# Changing a minibinder against a MoaB/Mog domain-containing protein

The target is a MoaB/Mog domain-containing protein from Actinomycetes.

Target sequence: MRVDEPSATGLSELGYTVAPMETGAELVVGRALVVVVDDRTAHGDEDHSGPLVTELLTEAGFVVDGVVAVAADEVEIRNALNTAVIGGVDLVVSVGGTGVTPRDVTPEATREILDREILGIAEAIRGSGLSAGIIDAGLSRGLAGVSGSTLVVNLAGSRYAVRDGMATLNPLAAQIIGQLSSLEI

Starting binder: SARIRFNGGAETEFYRRPLKAVLGRDPTPEEVELYRELAAAFDDALNALDPRAVVRLVLRNLR

Structure prediction before any mutation:
């Protein structure tokens, strides 16, 4: 029954390069890490943001390596972002800490590690949030930019800000990561 | 670091990628494990360091 007698004799050639076609296998857009900035989650409370961002990234074609939760502390946030960059992920997304209170320090931590800021990403996320009536997204002080070979993006913390921000980010991230990879070693 | 909750199977690749980038070759499983152990042992200091410095520590500890 497994007698395979294909009429065409090009099996050896097609077998060689069939990268397949790919296949239905989708190309992986990149690898990602998620940083949750939230005091309660950092101290052991249930994480509601990490699973949501992970799901949205996975749907967009990323492999998510994991989630780290940190307190609203500039040093802890910076260390988590640096860990993602050191880990060589293509994208790190942070959630939370982008508002106007003294504990909202994610942008300050992020600015210290960015090599180049990409103003257009943060502007697009904020603009989409404003248009959708998502207040914390529209008022976010979040940044986006490149550190090493890693795209770094800050999102506001509400569930709606995460969904809207990820929908805005995903096509932009795919484009930028593609550009960074083509320059890479 | 100890605070990352890795998705299944991701931890080894997370540590392999930076080591591979610095070495310019695929690291051996032993090199990856030593790097992971050093990162865990020097938690706060290594998290503040340049990846190249961390890999240099790994290479100095291999025979």
């Amino acid at each position: 029954m497994r007698v395979d007698e294909p009429s065409a004799t090009g099996l050896s050639e097609l077998g060689y390069t069939v990268a397949p076609m790919e296949t239905g296998a989708e190309l992986v857009v990149g690898r990602a890490l998620v940083v949750v900035v939230d005091d309660r989650t950092a101290h052991g409370d249930e994480d509601h943001s990490g699973p949501l961002v992970t799901e949205l990234l996975t749907e967009a074609g990323f492999v998510v390596d994991g989630v780290v939760a940190v307190a609203a502390d500039e040093v802890e946030i910076r260390n988590a972002l640096n860990t993602a960059v050191i880990g060589g992920v293509d994208l790190v997304v942070s959630v939370g800490g982008t508002g106007v209170t003294p504990r909202d320090v994610t942008p300050e931590a992020t600015r210290e590690i960015l090599d180049r800021e990409i103003l257009g990403i943060a502007e697009a996320i904020r603009g989409s949030g404003l248009s959708a009536g998502i207040i914390d997204a529209g008022l976010s002080r979040g940044l986006a930019g490149v550190s090493g070979s890693t795209l770094v993006v800050n999102l506001a913390g509400s569930r709606y800000a995460v969904r809207d921000g990820m929908a805005t980010l995903n096509p932009l991230a795919a484009q930028i990561i593609g550009q960074l990879s083509s320059l890479e070693i | 670091s100890a605070r990352i909750r890795f998705n299944g199977g991701a931890e080894t690749e997370f540590y392999r990628r930076p080591l591979k980038a610095v070495l310019g070759r695929d690291p051996t499983p032993e090199e990856v494990e030593l790097y992971r152990e050093l990162a865990a042992a020097f938690d706060d200091a290594l998290n503040a360091l340049d990846p190249r410095a961390v890999v240099r520590l790994v290479l100095r500890n291999l025979r």

Every structure and effect on binding here comes from a model's prediction of the interface, not from measurement.

## P18I

What happens when isoleucine replaces P18, which rests against target I86 and G87 from the binder's first helix? Predicted binding is greatly improved, and this design becomes the parent. I18 keeps both partners, while binder I4 gains contact with target V68 and binder A48 makes a backbone hydrogen bond to target N79. Isoleucine probably suits both the helix and this nonpolar patch better.

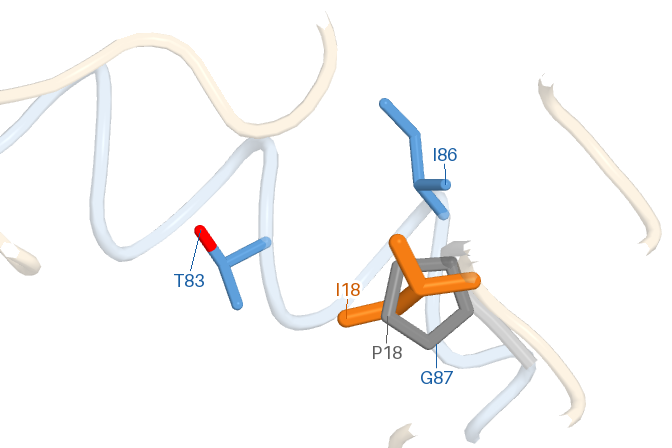
P18I near target T83, I86 and G87, with the old side chain overlaid in gray, the new one orange and target residues blue. In every panel, a dashed line is a polar contact in that particular model; only those that persist from model to model count as bonds in the text.

## N47E

Binder N47, in helix 3, touches target V70. Does glutamate make a difference? The prediction stays about level, so the parent stands. E47 finds no steady partner, though new contacts from binder L46 and L49 may compensate.

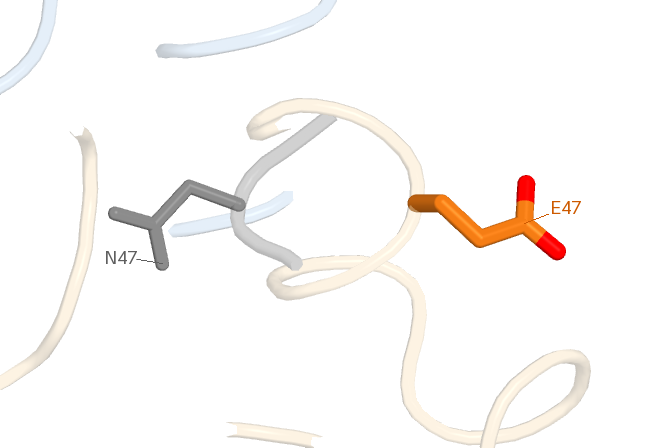
N47E, with no target residue near enough to draw.

## N7R

The binder's loop residue N7 hydrogen-bonds to the backbones of target V64 and D65. How does arginine fare? Predicted binding is essentially unchanged, and N7 stays. R7 keeps the backbone bond to D65 and lies against target T54, V64 and G66, perhaps offsetting the lost bond to V64.

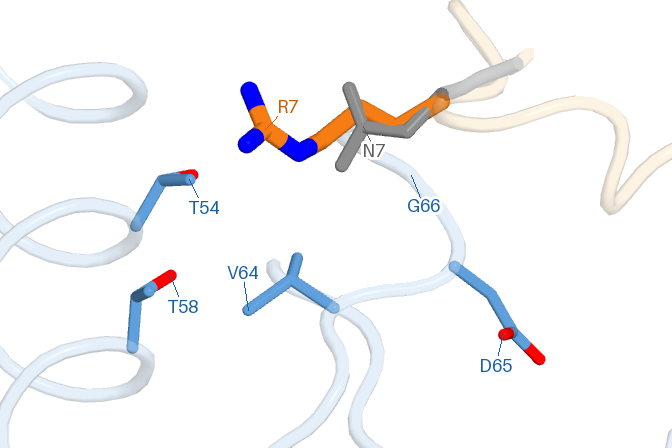
N7R beside target T54, V64, D65 and G66.

## I18R

Can arginine take over from binder I18 against target I86 and G87? It comes out far behind in the prediction, and I18 remains. The model cannot place this variant reliably. A charged group is probably costly on a patch that offers mostly nonpolar contact.

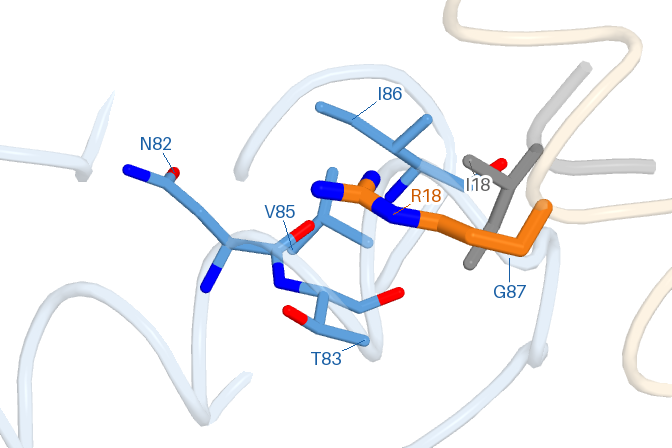
I18R overlaid on the parent's pose, near target T83, I86 and G87.

## R5V

Binder R5, in the opening loop, forms a salt bridge with target D47 and pairs backbones with target V67. What does valine do here? It leaves predicted binding about the same and is not adopted. Only the backbone bond survives, suggesting that the salt bridge is dispensable.

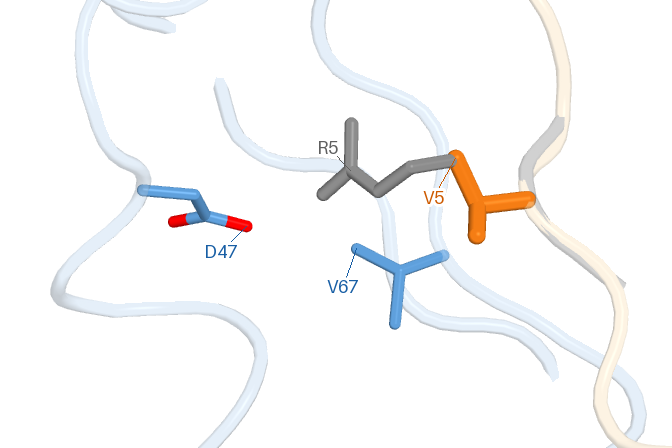
R5V with target D47 and V67.

## F6H

In the same binder loop, F6 only grazes target D65 and G66. Will histidine serve? Predicted binding is sharply reduced, so F6 is kept. No dependable bound arrangement emerges. Such light contacts hardly explain the loss, but phenylalanine may help shape the loop.

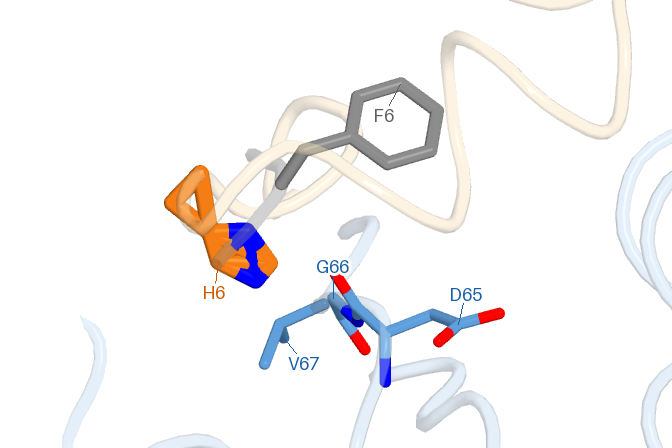
F6H overlaid on the parent's pose, near target D65, G66 and V67.

## R5H

What if histidine replaces binder R5, the partner of target D47 and V67? The variant falls behind in the prediction and is dropped. Like valine, histidine keeps the backbone bond and loses the salt bridge, so these contacts do not explain why the two fare differently.

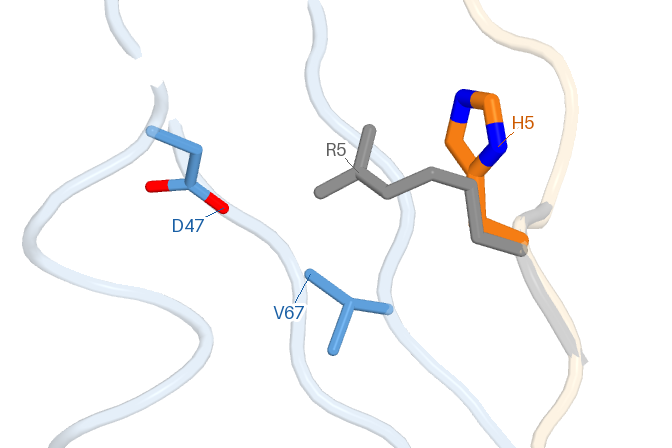
R5H with target D47 and V67.

## I4L

The binder's loop residue I4 sits against target G66 and V68. Is its isomer leucine interchangeable with it? Predicted binding drops steeply, and I4 stays. L4 touches only V68, and binder P51 loses target N82. Isoleucine's branch near the backbone may fit this target strand better.

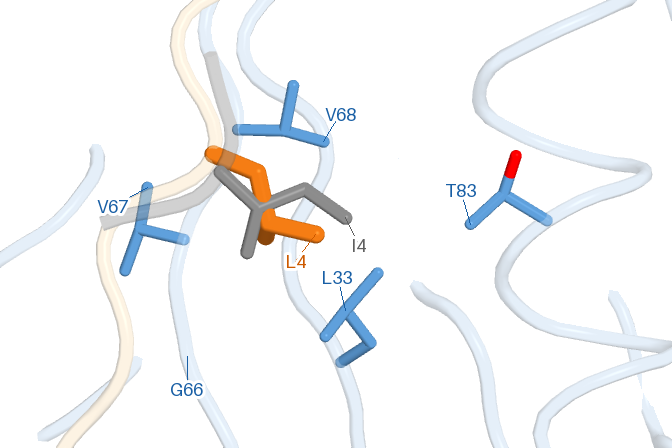
I4L among target L33, G66, V67, V68 and T83.

## A48L

Binder A48, in helix 3, bonds through its backbone to target N79. Does a larger leucine matter? The prediction hardly moves, and the parent is retained. L48 merely brushes N79, while gains elsewhere include a salt bridge from binder R17 to target D65. Gains and losses may cancel.

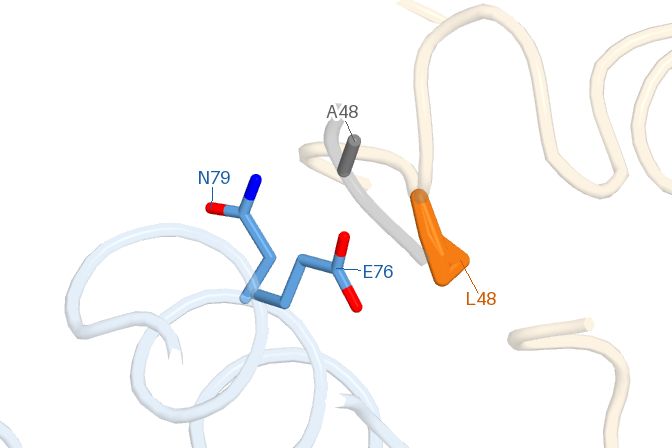
A48L beside target E76 and N79.

## R17V

Binder R17, in helix 1, contacts target G87 and R31, putting two positive charges close together. How does uncharged valine compare? It comes out far behind in the prediction, leaving R17 in place. The model finds no convincing placement. Arginine's long reach may be worth more than the repulsion costs.

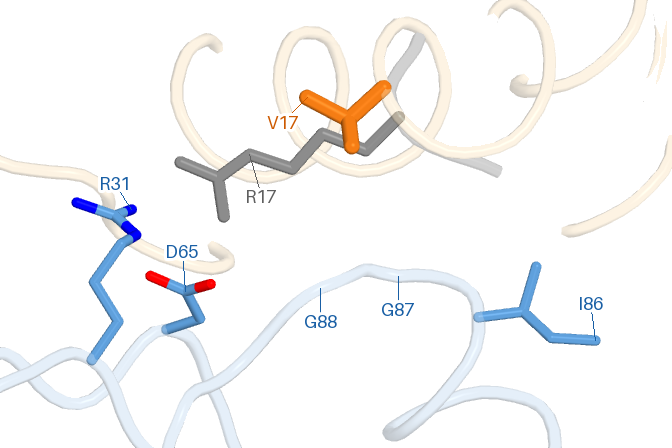
R17V overlaid on the parent's pose, near target R31, D65 and G87.

## A21F

Further along helix 1, binder A21 just reaches target I86. What does phenylalanine bring? Predicted binding is greatly reduced, and A21 stays. F21 presses against I86, but binder I18 loses target G87 and binder I4 loses target G66. The bulky ring may shift the binder out of its seat.

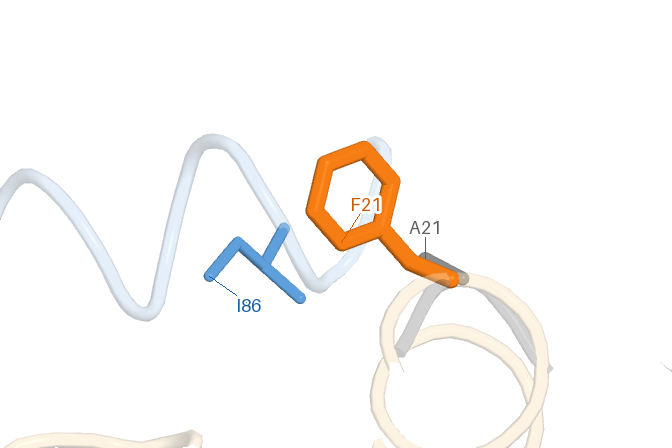
A21F next to target I86.

## N47Q

Does lengthening binder N47 to glutamine matter, given its contact with target V70? Predicted binding holds about steady, so the parent remains. Q47 only skims target V68, A69, E76 and N79. With glutamate also neutral in effect, this side chain seems to contribute little.

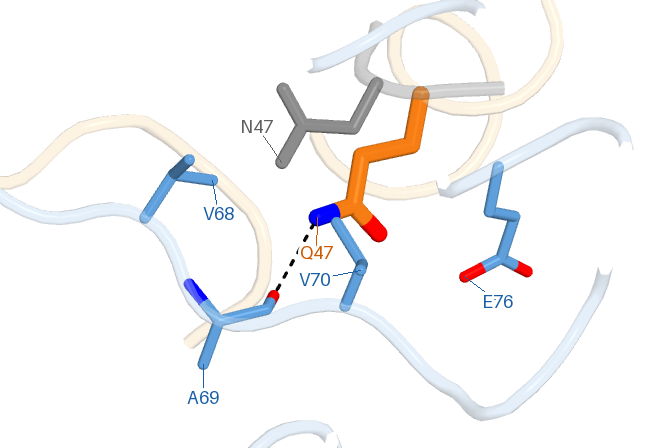
N47Q near target V68, A69, V70 and E76.

## P51V

Binder P51, in helix 4, lies against target N82, T83 and I86. What follows from a change to valine? It comes out ahead in the prediction and joins I18 in the new parent. V51 keeps T83 and I86. Binder A45 now meets target E76, and binder L46 meets target V75 and E76, although binder A48 loses its bond to target N79. Removing proline's backbone constraint may let helix 3 settle along the target helix.

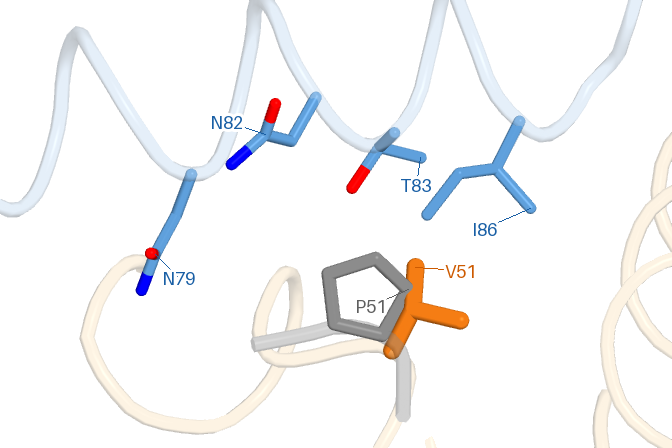
P51V with target N79, N82, T83 and I86.

## V54I

Binder V54, in helix 4, has no lasting target contact. Does isoleucine's extra carbon register? Predicted binding is effectively unchanged, and V54 stays. I54 also makes no steady contact, which probably explains the result. The salt bridge from binder R5 to target D47, absent in this parent, returns without evident benefit.

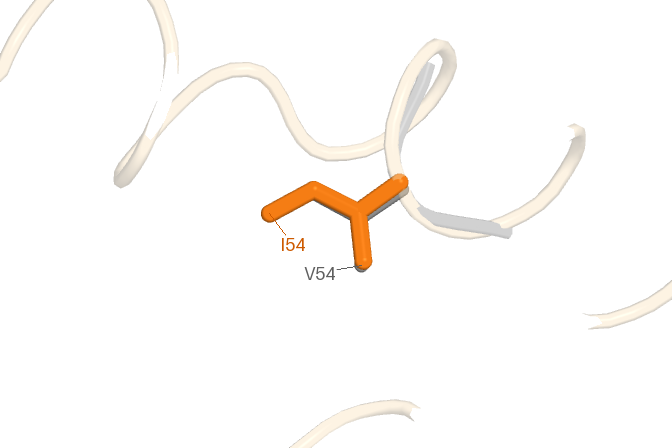
V54I, with no target residue within drawing range.

## V58F

Binder V58, also in helix 4, likewise lacks a steady target partner. How is phenylalanine received? The design comes out behind in the prediction and is set aside. F58 stays off the interface, yet binder A45 and L46 lose their packing around target E76 as other contacts form. The ring may act indirectly by rearranging the binder's helices.

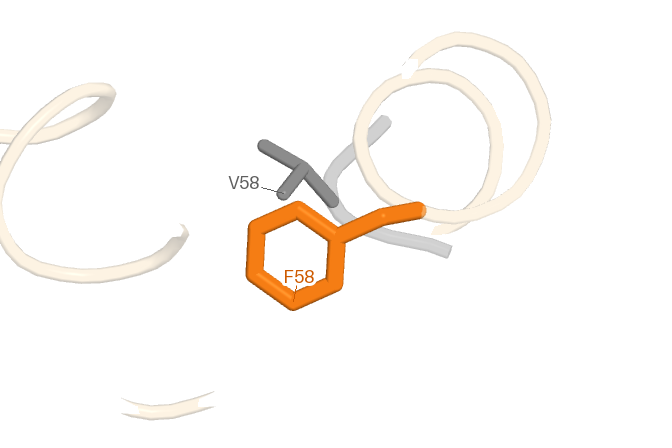
V58F, with no target residue close enough to show.

## L49G

Binder L49, in helix 3, nestles against target N79, A80 and T83, with a backbone hydrogen bond to T83. What if it becomes glycine? Predicted binding is much reduced, so L49 is kept. G49 makes only faint contact with N79 and T83, and the packing of binder A45 and L46 disappears. Glycine removes nonpolar surface and probably loosens the helix.

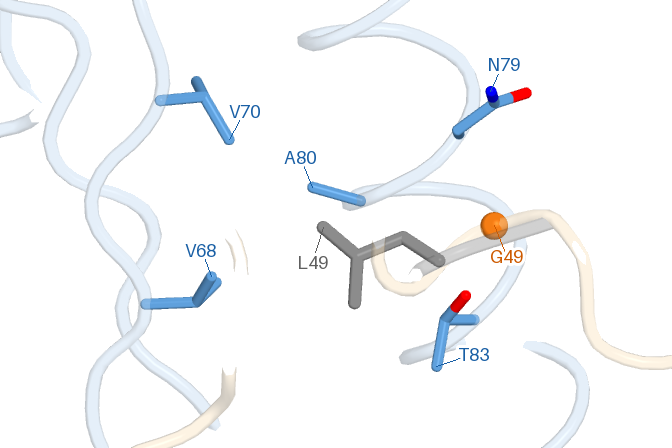
L49G among target V68, V70, N79, A80 and T83.

## L49M

Can methionine, similar in size, fill binder L49's place against target N79, A80 and T83? It trails the parent in the prediction and is not kept. M49 only grazes T83, and binder A45 and L46 again lose their packing. Leucine's branched shape seems to matter beyond its nonpolar character.

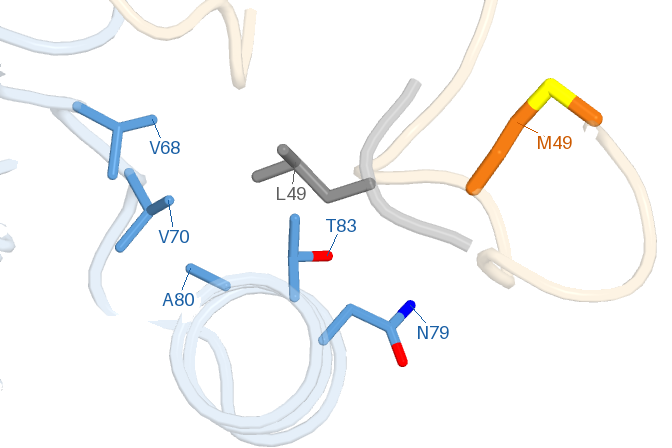
L49M among target V68, V70, N79, A80 and T83.

## What this target wants from a binder

The best design carries P18I and P51V and comes out far ahead of the start in the prediction.

Its sequence: SARIRFNGGAETEFYRRILKAVLGRDPTPEEVELYRELAAAFDDALNALDVRAVVRLVLRNLR

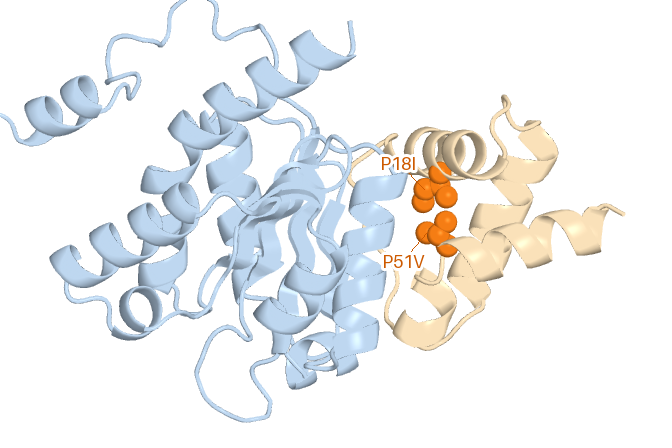
The whole complex, with the target pale blue, the binder pale orange and the changed side chains I18 and V51 as orange spheres.

The predictions favor branched, nonpolar binder side chains along the target helix running from V75 to G87. Binder I18 and V51, both replacing prolines, meet target I86. Binder L49 covers target N79, A80 and T83, with binder F14, A45 and L46 extending the contact along that helix. At binder position 17, arginine is preferred to valine despite the nearby target R31.

Along target V64 to V68, the predictions favor a binder loop with isoleucine at position 4, phenylalanine at 6, and backbone hydrogen bonds from 5 and 7. Binder positions 7, 47, 48 and 54 tolerate the changes tried, and position 5 accepts valine.

The predictions argue against arginine at binder position 18, histidine at 5 or 6, glycine at 49, and bulky rings at 21 or 58. Even close substitutes, leucine at 4 and methionine at 49, reduce predicted binding, so shape appears to count as well as chemistry.